Biochemist: What surface of the target, ribosome-binding factor A from Lactobacillus acidophilus, does this 91-residue minibinder cover? Here are the sequences.

Target: MKHRVGRVEGEILRELTKILRKDIRDPRLSEVTITAVECTNDLSYATIYYSLLTEDAEKEKEVQEGLDKAKGMMRHLLGQTLTVYKVPELIFKRDNSVKYGSKIDRLIAEVKKQDAERASK

Starting binder: SRTDARLARMEHLLRMVLERGNPHWEDIMEQLFDIAVRFGREHGVLGRMLDFMERWMRILFRIPAPDGRDPEARRALERYERLLRRLRAEQ

Folding the sequences together gives this model.
């Protein structure tokens, strides 16, 4: 169950990314990054989590409104390329929380150490 | 600066991806790198964006194998490093 839905979620993420880059002309959406897709098991709904590279709260609201306005068109285009039997309704939610784990910090530190060692050669 | 702020936001997003253990981290990386290249070209700071991308590629491709020994991850990293070299040569 989870593996099949996970493949669909990945496909939706990739296809929506293409649609955002190629077919959506709204400049407010030019720097939207899709970070996750969560589908219901029956594919009725897909929650599309996105992040922004802007700090402006008003622009954040404009992006949400732009996505909500474009979601019908995006769903239509998605239906032309998906390999599943059903095209879910799209729900856009901003992805605005994160907690860093010690494993991730250690990986980052190791790469920074390797970069410093290369530079000192 | 505006470039520094953008890099900090992109780093924040990549840390979020890693923290969640997101199975689509490579797709997210590609989205951010496309944005970074566009920003770098628009603002005359492509070299800085490519440096950022190269650093984070090395971090992200250690997710499958922290010791760096996953052959698929290594091949993917090499492919992206070739892309970065092409982009640097176009400046």
């Amino acid at each position: 169950m989870k593996h099949r839905v996970g493949r669909v979620e990945g496909e939706i993420l990739r296809e929506l990314t293409k649609i955002l880059r190629k077919d959506i002309r709204d400049p407010r959406l030019s720097e939207v990054t899709i970070t996750a897709v969560e589908c219901t098991n029956d594919l009725s709904y897909a929650t599309i989590y996105y992040s922004l590279l802007t700090e402006d709260a008003e622009k954040e609201k404009e992006v949400q409104e732009g996505l909500d306005k474009a979601k019908g068109m995006m769903r239509h285009l998605l239906g032309q390329t998906l390999t599943v039997y059903k095209v879910p309704e799209l729900i856009f939610k901003r992805d605005n929380s994160v907690k860093y784990g010690s494993k991730i910090d250690r990986l980052i530190a190791e790469v920074k150490k390797q970069d410093a060692e290369r530079a000192s050669k | 600066s505006r470039t520094d702020a953008r890099l900090a936001r992109m780093e924040h997003l990549l840390r979020m991806v890693l923290e969640r253990g997101n199975p689509h981290w490579e797709d997210i990386m590609e989205q951010l790198f496309d944005i970074a290249v566009r920003f770098g070209r628009e603002h005359g700071v492509l070299g800085r964006m490519l440096d950022f991308m190269e650093r984070w590629m090395r971090i992200l491709f250690r997710i499958p194998a922290p010791d760096g020994r996953d052959p698929e991850a290594r091949r993917a990293l090499e492919r992206y490093e070739r892309l970065l070299r092409r982009l640097r040569a176009e400046q």

Structural biologist: It covers a stretch of exposed strands and their loops, with a helix on one side and the helix near the target's C-terminus on the other. The binder's first two helices and the loop between them lie over the strand region, while its first and third helices reach the C-terminal helix. Every structure and every effect on binding we discuss is a computer prediction, with nothing measured.

Biochemist: What does L13F, in the binder's first helix, do?

Structural biologist: It ranks worse than the starting design. The binder's Leu13 rests against Thr33 and Ser51 on the target's strands, and with phenylalanine the prediction finds no reliable placement for the binder. Both side chains are hydrophobic, so I suspect the rigid ring is too bulky for that spot.

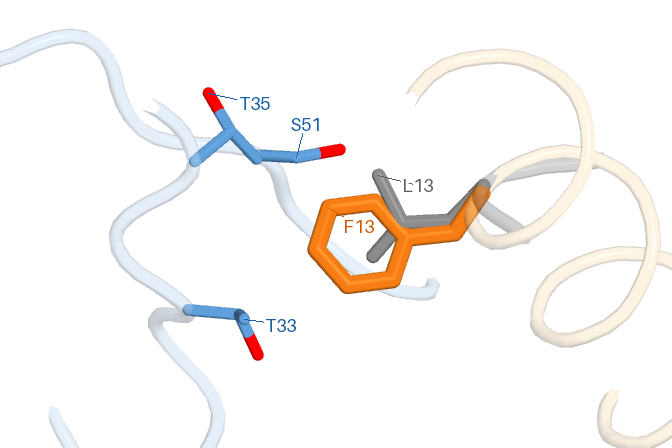
L13F is shown near target Thr33, Thr35 and Ser51, with the old side chain gray, the new one orange and target residues blue. Throughout, dashed lines are the polar contacts of just the one model drawn; the text follows the consensus of the predictions, so the two can differ.

Biochemist: And R38D, in the second helix?

Structural biologist: That also ranks worse. The binder's Arg38 hydrogen-bonds to the backbone of target Ser30. Aspartate is much shorter, oppositely charged and unable to donate such a bond. That may be why it becomes uncertain how the two proteins meet.

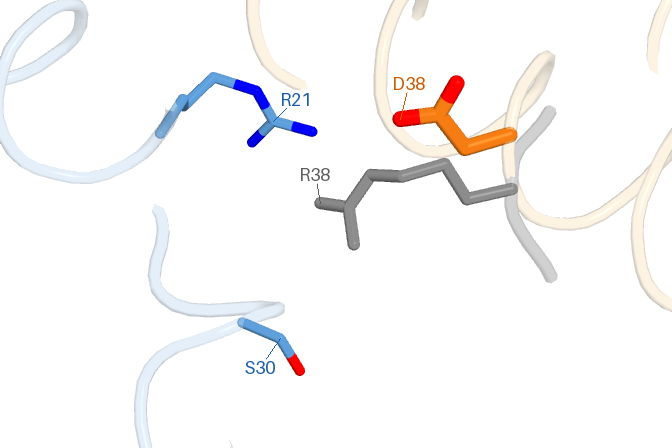
R38D is shown with target Arg21 and Ser30.

Biochemist: How does R6Y, near the start of the first helix, compare?

Structural biologist: It ranks about the same, so we keep the starting design. The binder's Arg6 forms a salt bridge with target Glu31 and lies against Leu53. Tyrosine touches both and hydrogen-bonds to Glu31, so it seems to do a similar job without a charge. Elsewhere, binder Asp34 comes into contact with target Arg21.

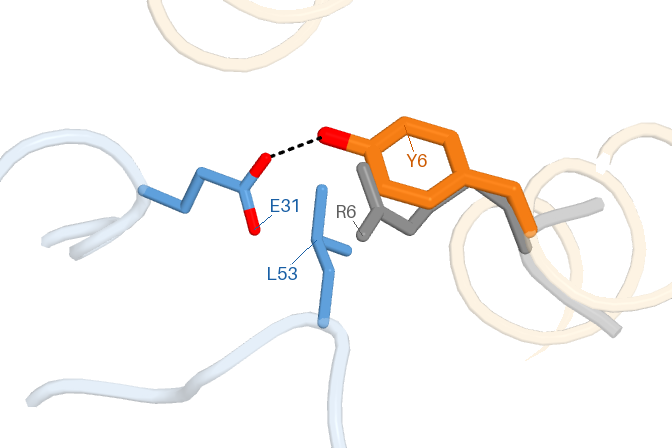
R6Y is shown with target Glu31 and Leu53.

Biochemist: What happens with R38F?

Structural biologist: The design ranks worse, and its position on the target is unresolved. Phenylalanine is large and carries no negative charge, but it has no side-chain donor for the target's Ser30 backbone. Loss of that bond is something it shares with aspartate.

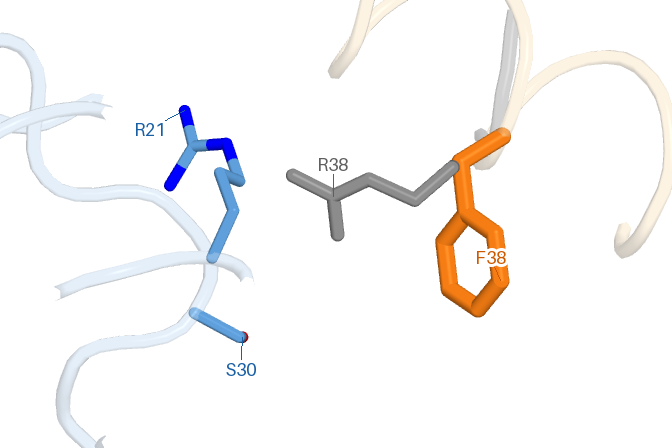
R38F is shown with target Arg21 and Ser30, the variant laid onto the earlier design's pose.

Biochemist: What about L13Y?

Structural biologist: It ranks worse, again without a trustworthy arrangement of the complex. Tyrosine's hydroxyl could in principle bond to target Thr33 or Ser51, but there is no dependable sign of that. With both aromatic replacements doing poorly, the space probably suits leucine's smaller, branched shape.

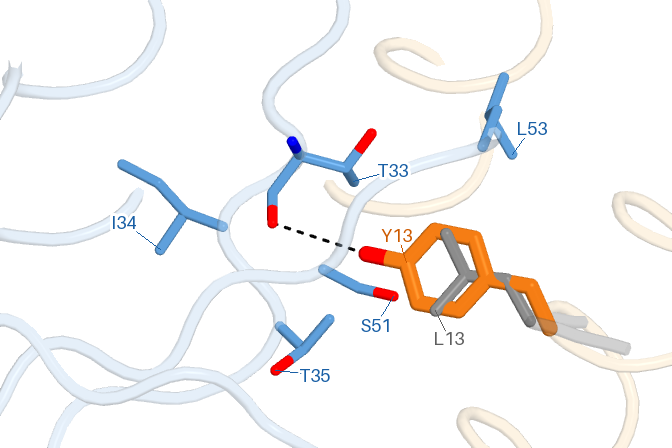
L13Y is shown with target Thr33, Ile34, Thr35, Ser51 and Leu53.

Biochemist: How does Q31Y, in the second helix, fare?

Structural biologist: This trial ranks worse. The binder's Gln31 sits against target Thr17 and Thr33, and hydrogen-bonds to Thr17 and the backbone of Ile34, tying a helix to a strand. Its flexible amide can both donate and accept hydrogen bonds. Tyrosine presumably cannot match that geometry, and the binder gets no convincing placement.

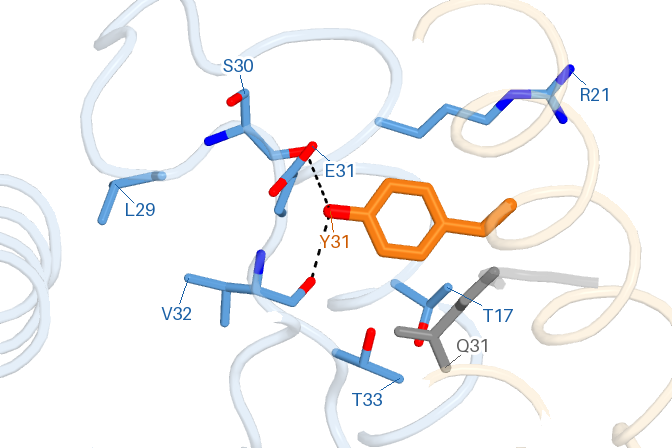
Q31Y is shown with target Thr17, Arg21, Leu29, Ser30, Glu31, Val32 and Thr33.

Biochemist: What comes of R9K, in the first helix?

Structural biologist: It ranks better and becomes the best design so far. The binder's Arg9 hydrogen-bonds to the backbone of target Leu52 and Thr54 and touches Leu53 and Glu55. Lysine gives up those backbone bonds, stays against Leu53 and forms a salt bridge with Glu55. Its compact charged tip may pair more readily with that acidic loop residue. The gain comes even though binder Arg55 loses its salt bridge to target Asp115.

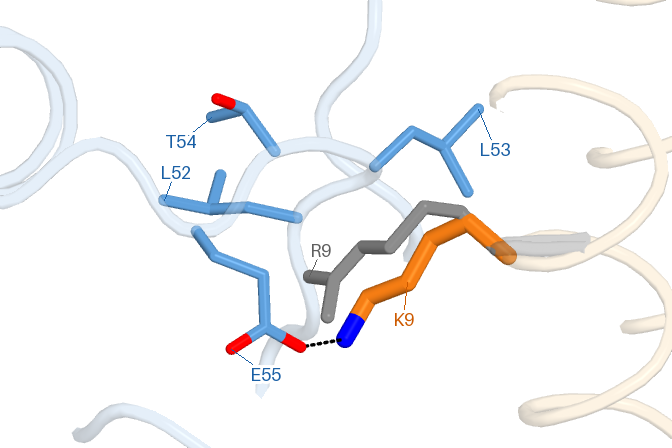
R9K is shown with target Leu52, Leu53, Thr54 and Glu55.

Biochemist: With Lys9 in place, what does D27S in the second helix do?

Structural biologist: It ranks better, so Ser27 is carried forward too. In the preceding design, binder Asp27 lies against target Leu13 and Arg14 and makes a salt bridge with the arginine. Serine only grazes target Leu13 and Thr17. The contacts alone don't explain the gain, since a salt bridge disappears. Possibly a small neutral residue is easier to accommodate beside a leucine than a carboxylate is.

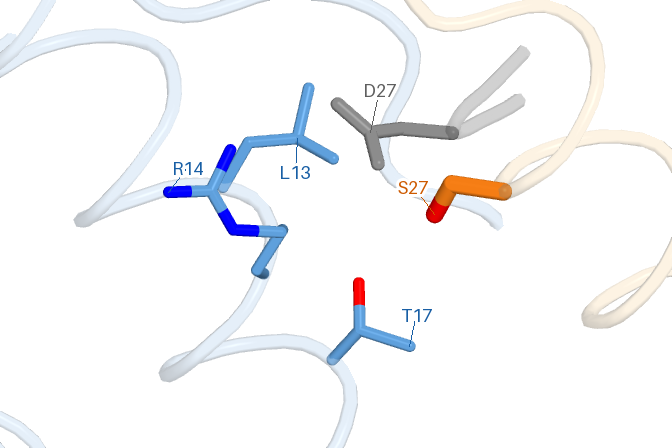
D27S is shown with target Leu13, Arg14 and Thr17.

Biochemist: And N22I, in the loop after the first helix?

Structural biologist: It ranks far worse than the best design so far. The binder's Asn22 hydrogen-bonds to the backbone of target Thr35, which isoleucine's side chain cannot do, and the prediction no longer settles on a binding position. The missing bond is a likely cause, though a residue branched so close to the backbone might also strain the loop.

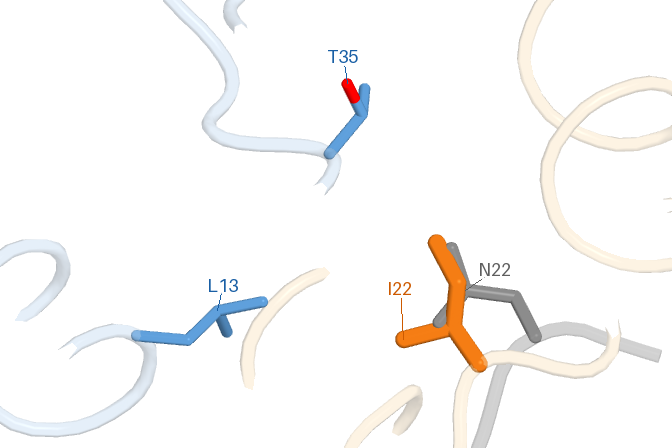
N22I is shown with target Leu13 and Thr35.

Biochemist: Q31N keeps the amide and shortens the side chain by one carbon. How does it rank?

Structural biologist: Far worse. Asparagine still touches target Thr17, but glutamine's hydrogen bonds to Thr17 and the Ile34 backbone give way to bonds with Thr33 and the Val32 backbone. Binder Leu32 also loses contact with target Leu53. Elsewhere, binder His24 gains contact with target Gly10, and target Lys112 pairs with binder Glu11 while coming close to the like-charged binder Arg15. I infer that the amide needs glutamine's reach to find its best partners.

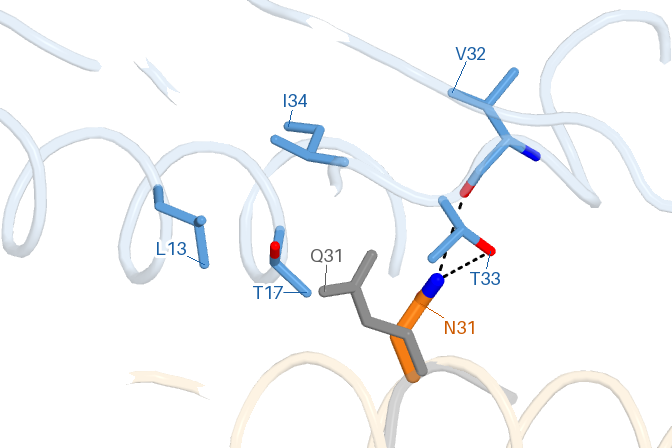
Q31N is shown with target Leu13, Thr17, Val32, Thr33 and Ile34.

Biochemist: What is the outcome for R38E?

Structural biologist: The variant ranks far worse, with no credible docking arrangement. Glutamate is longer than aspartate but still cannot donate arginine's hydrogen bond to the target's Ser30 backbone. A negative charge near target Glu31 could add to the trouble.

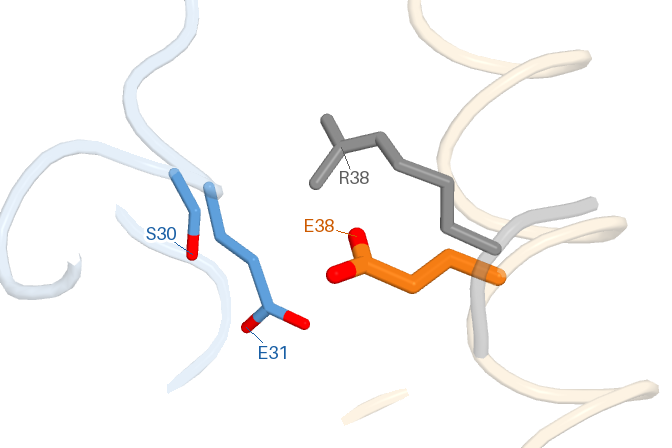
R38E is shown with target Ser30 and Glu31, the variant laid onto the earlier design's pose.

Biochemist: How about Q31V?

Structural biologist: That ranks far worse, and the binder's placement is in doubt. Valine is short and nonpolar, so it offers no hydrogen bond to target Thr17 or the Ile34 backbone. Taken with tyrosine and asparagine, this suggests that the site needs both glutamine's length and its polar tip.

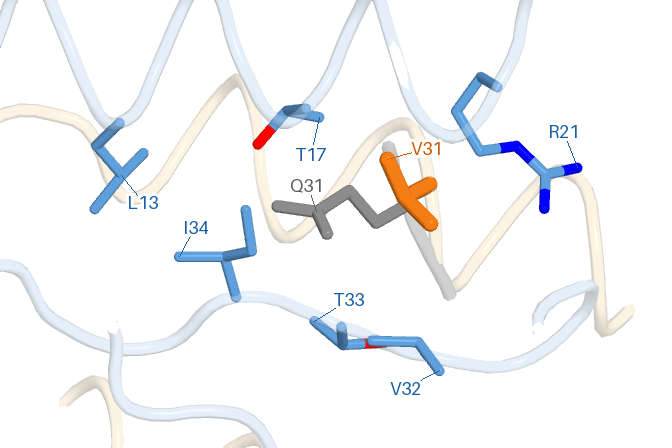
Q31V is shown with target Leu13, Thr17, Arg21, Val32, Thr33 and Ile34.

Biochemist: What does H24Q do in the binder's loop?

Structural biologist: It ranks far worse. The binder's His24 touches target Leu13, as does glutamine, and binder Ile59 even gains contact with target Leu107. Those contacts don't account for the drop. One possibility is that a flat ring fits against the leucine better than a flexible amide does.

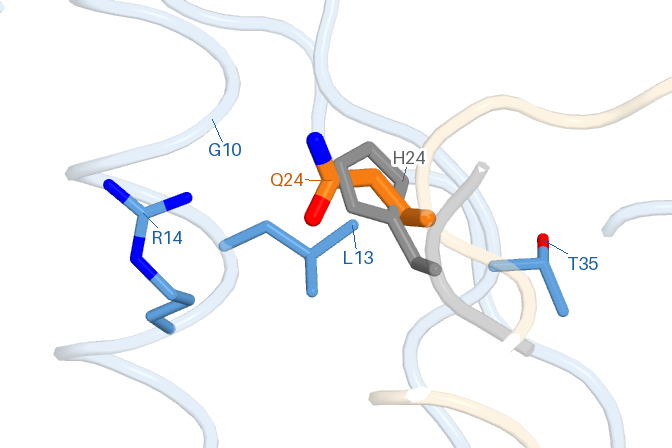
H24Q is shown with target Gly10, Leu13, Arg14 and Thr35.

Biochemist: And R38I?

Structural biologist: This change ranks worse. Isoleucine makes no consistent contact with the target, so the bond to the Ser30 backbone is gone. Salt bridges appear from binder Arg55 to target Asp115 and from binder Arg62 to target Glu110, but they apparently don't compensate. Acidic, aromatic and aliphatic replacements all fall short of Arg38, which points to the value of its long reach and hydrogen-bond donation.

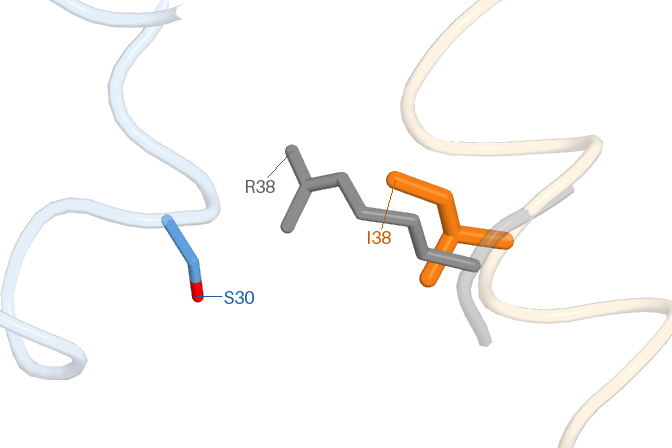
R38I is shown with target Ser30.

Biochemist: Where does R6H land?

Structural biologist: It ranks worse. Histidine keeps the contact with target Leu53 and replaces the salt bridge to Glu31 with a hydrogen bond. Tyrosine makes a similar exchange without a penalty, so losing the charge can't be the whole explanation. The larger tyrosine also packs against Glu31, and perhaps histidine is too small to make up the difference that way.

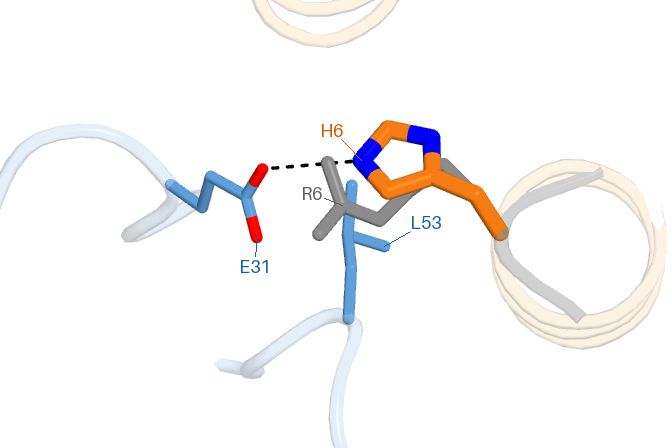
R6H is shown with target Glu31 and Leu53, the old binder laid onto the new pose.

Biochemist: What happens with L32Y, in the second helix?

Structural biologist: The design ranks far worse. The binder's Leu32 lies against target Thr33 and Leu53. Tyrosine keeps those contacts and adds a hydrogen bond to target Ser51, but the binder's own Leu13 loses its hold on Thr33 and Ser51. The ring seems to crowd out a neighbor, so a new hydrogen bond can come at the price of more useful packing.

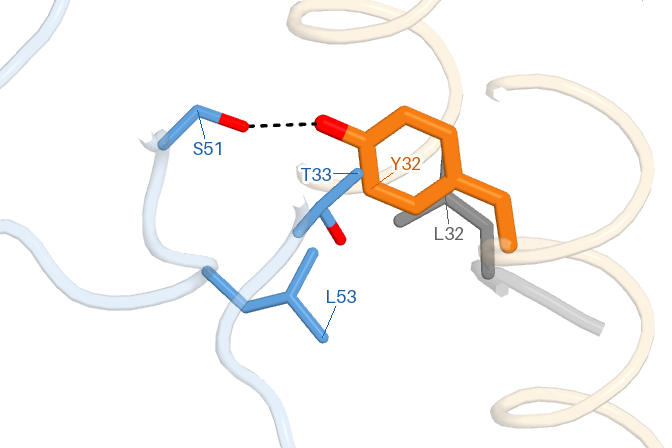
L32Y is shown with target Thr33, Ser51 and Leu53.

Biochemist: How does H24Y compare?

Structural biologist: It ranks better, and Tyr24 joins Lys9 and Ser27 in the best design so far. Tyrosine keeps histidine's contact with target Leu13 and also reaches Ala36 on the strand. The larger ring plausibly covers more nonpolar surface between helix and strand. That fits the idea that glutamine suffers here for lack of a ring.

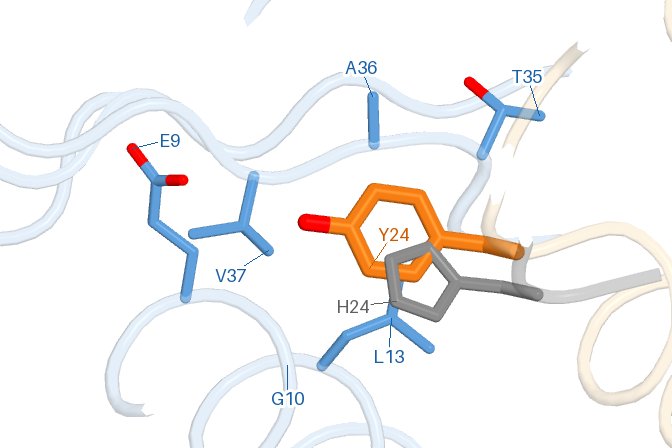
H24Y is shown with target Glu9, Gly10, Leu13, Thr35, Ala36 and Val37.

Biochemist: From there, what does Y24I do?

Structural biologist: It ranks far worse, so Tyr24 stays. With isoleucine the predicted complex becomes unreliable. Hydrophobicity alone appears insufficient, and a short, branched side chain probably cannot span target Leu13 and Ala36 as tyrosine does. Among the residues tried here, the rings do best.

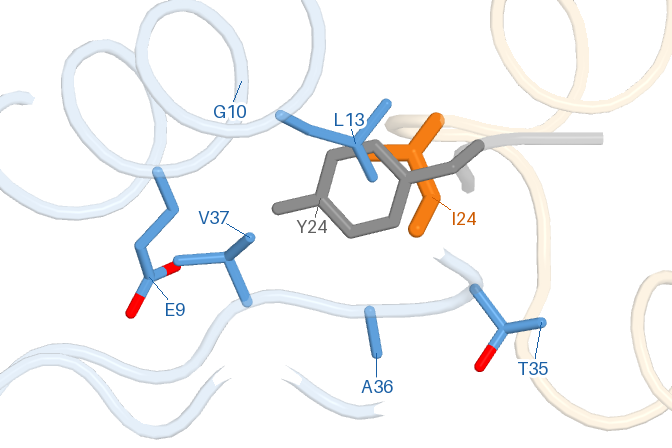
Y24I is shown with target Glu9, Gly10, Leu13, Thr35, Ala36 and Val37.

Biochemist: Which design is best overall?

Structural biologist: The one carrying R9K, D27S and H24Y. It ranks far better than the start, and its interface is predicted with confidence, though whether it really binds is unknown.

Final binder: SRTDARLAKMEHLLRMVLERGNPYWESIMEQLFDIAVRFGREHGVLGRMLDFMERWMRILFRIPAPDGRDPEARRALERYERLLRRLRAEQ

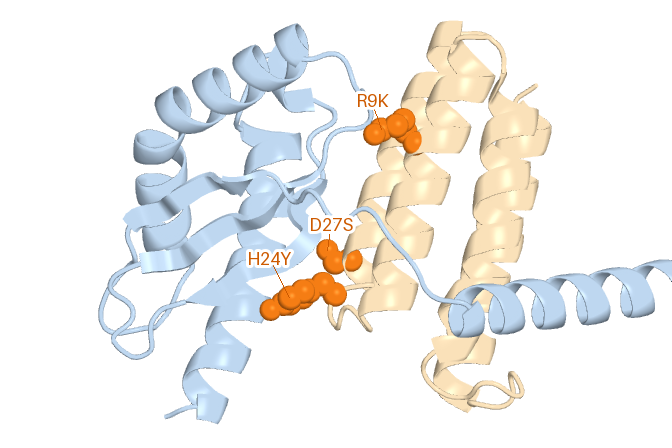
The final complex is shown with the target pale blue, the binder pale orange and the side chains that differ from the start as orange spheres.

Biochemist: So what does this target want from a binder?

Structural biologist: The predictions favor polar side chains that reach the target's backbone: binder Asn22 to Thr35, Gln31 to Ile34 and Arg38 to Ser30. Every replacement tried at those positions ranks worse or far worse. They also favor leucines at binder positions 13 and 32, over the target's Thr33, Ser51 and Leu53 patch, and tyrosine at 24, spanning target Leu13 and Ala36.

For the target's acidic loop residues, they prefer lysine at binder position 9, beside Glu55, and arginine or tyrosine at 6, beside Glu31. Serine is preferred to aspartate at 27. Binder Arg15, Met16, Leu18, Arg20, Ile59 and Arg62 also contact the target's C-terminal helix and the loop before it, but no trial tests their importance.

The changes to avoid, by these predictions, are aromatic rings at binder positions 13, 31 and 32, shorter side chains at 31, histidine at 6, losing the ring at 24, and removing the hydrogen-bonding groups at 22 and 38.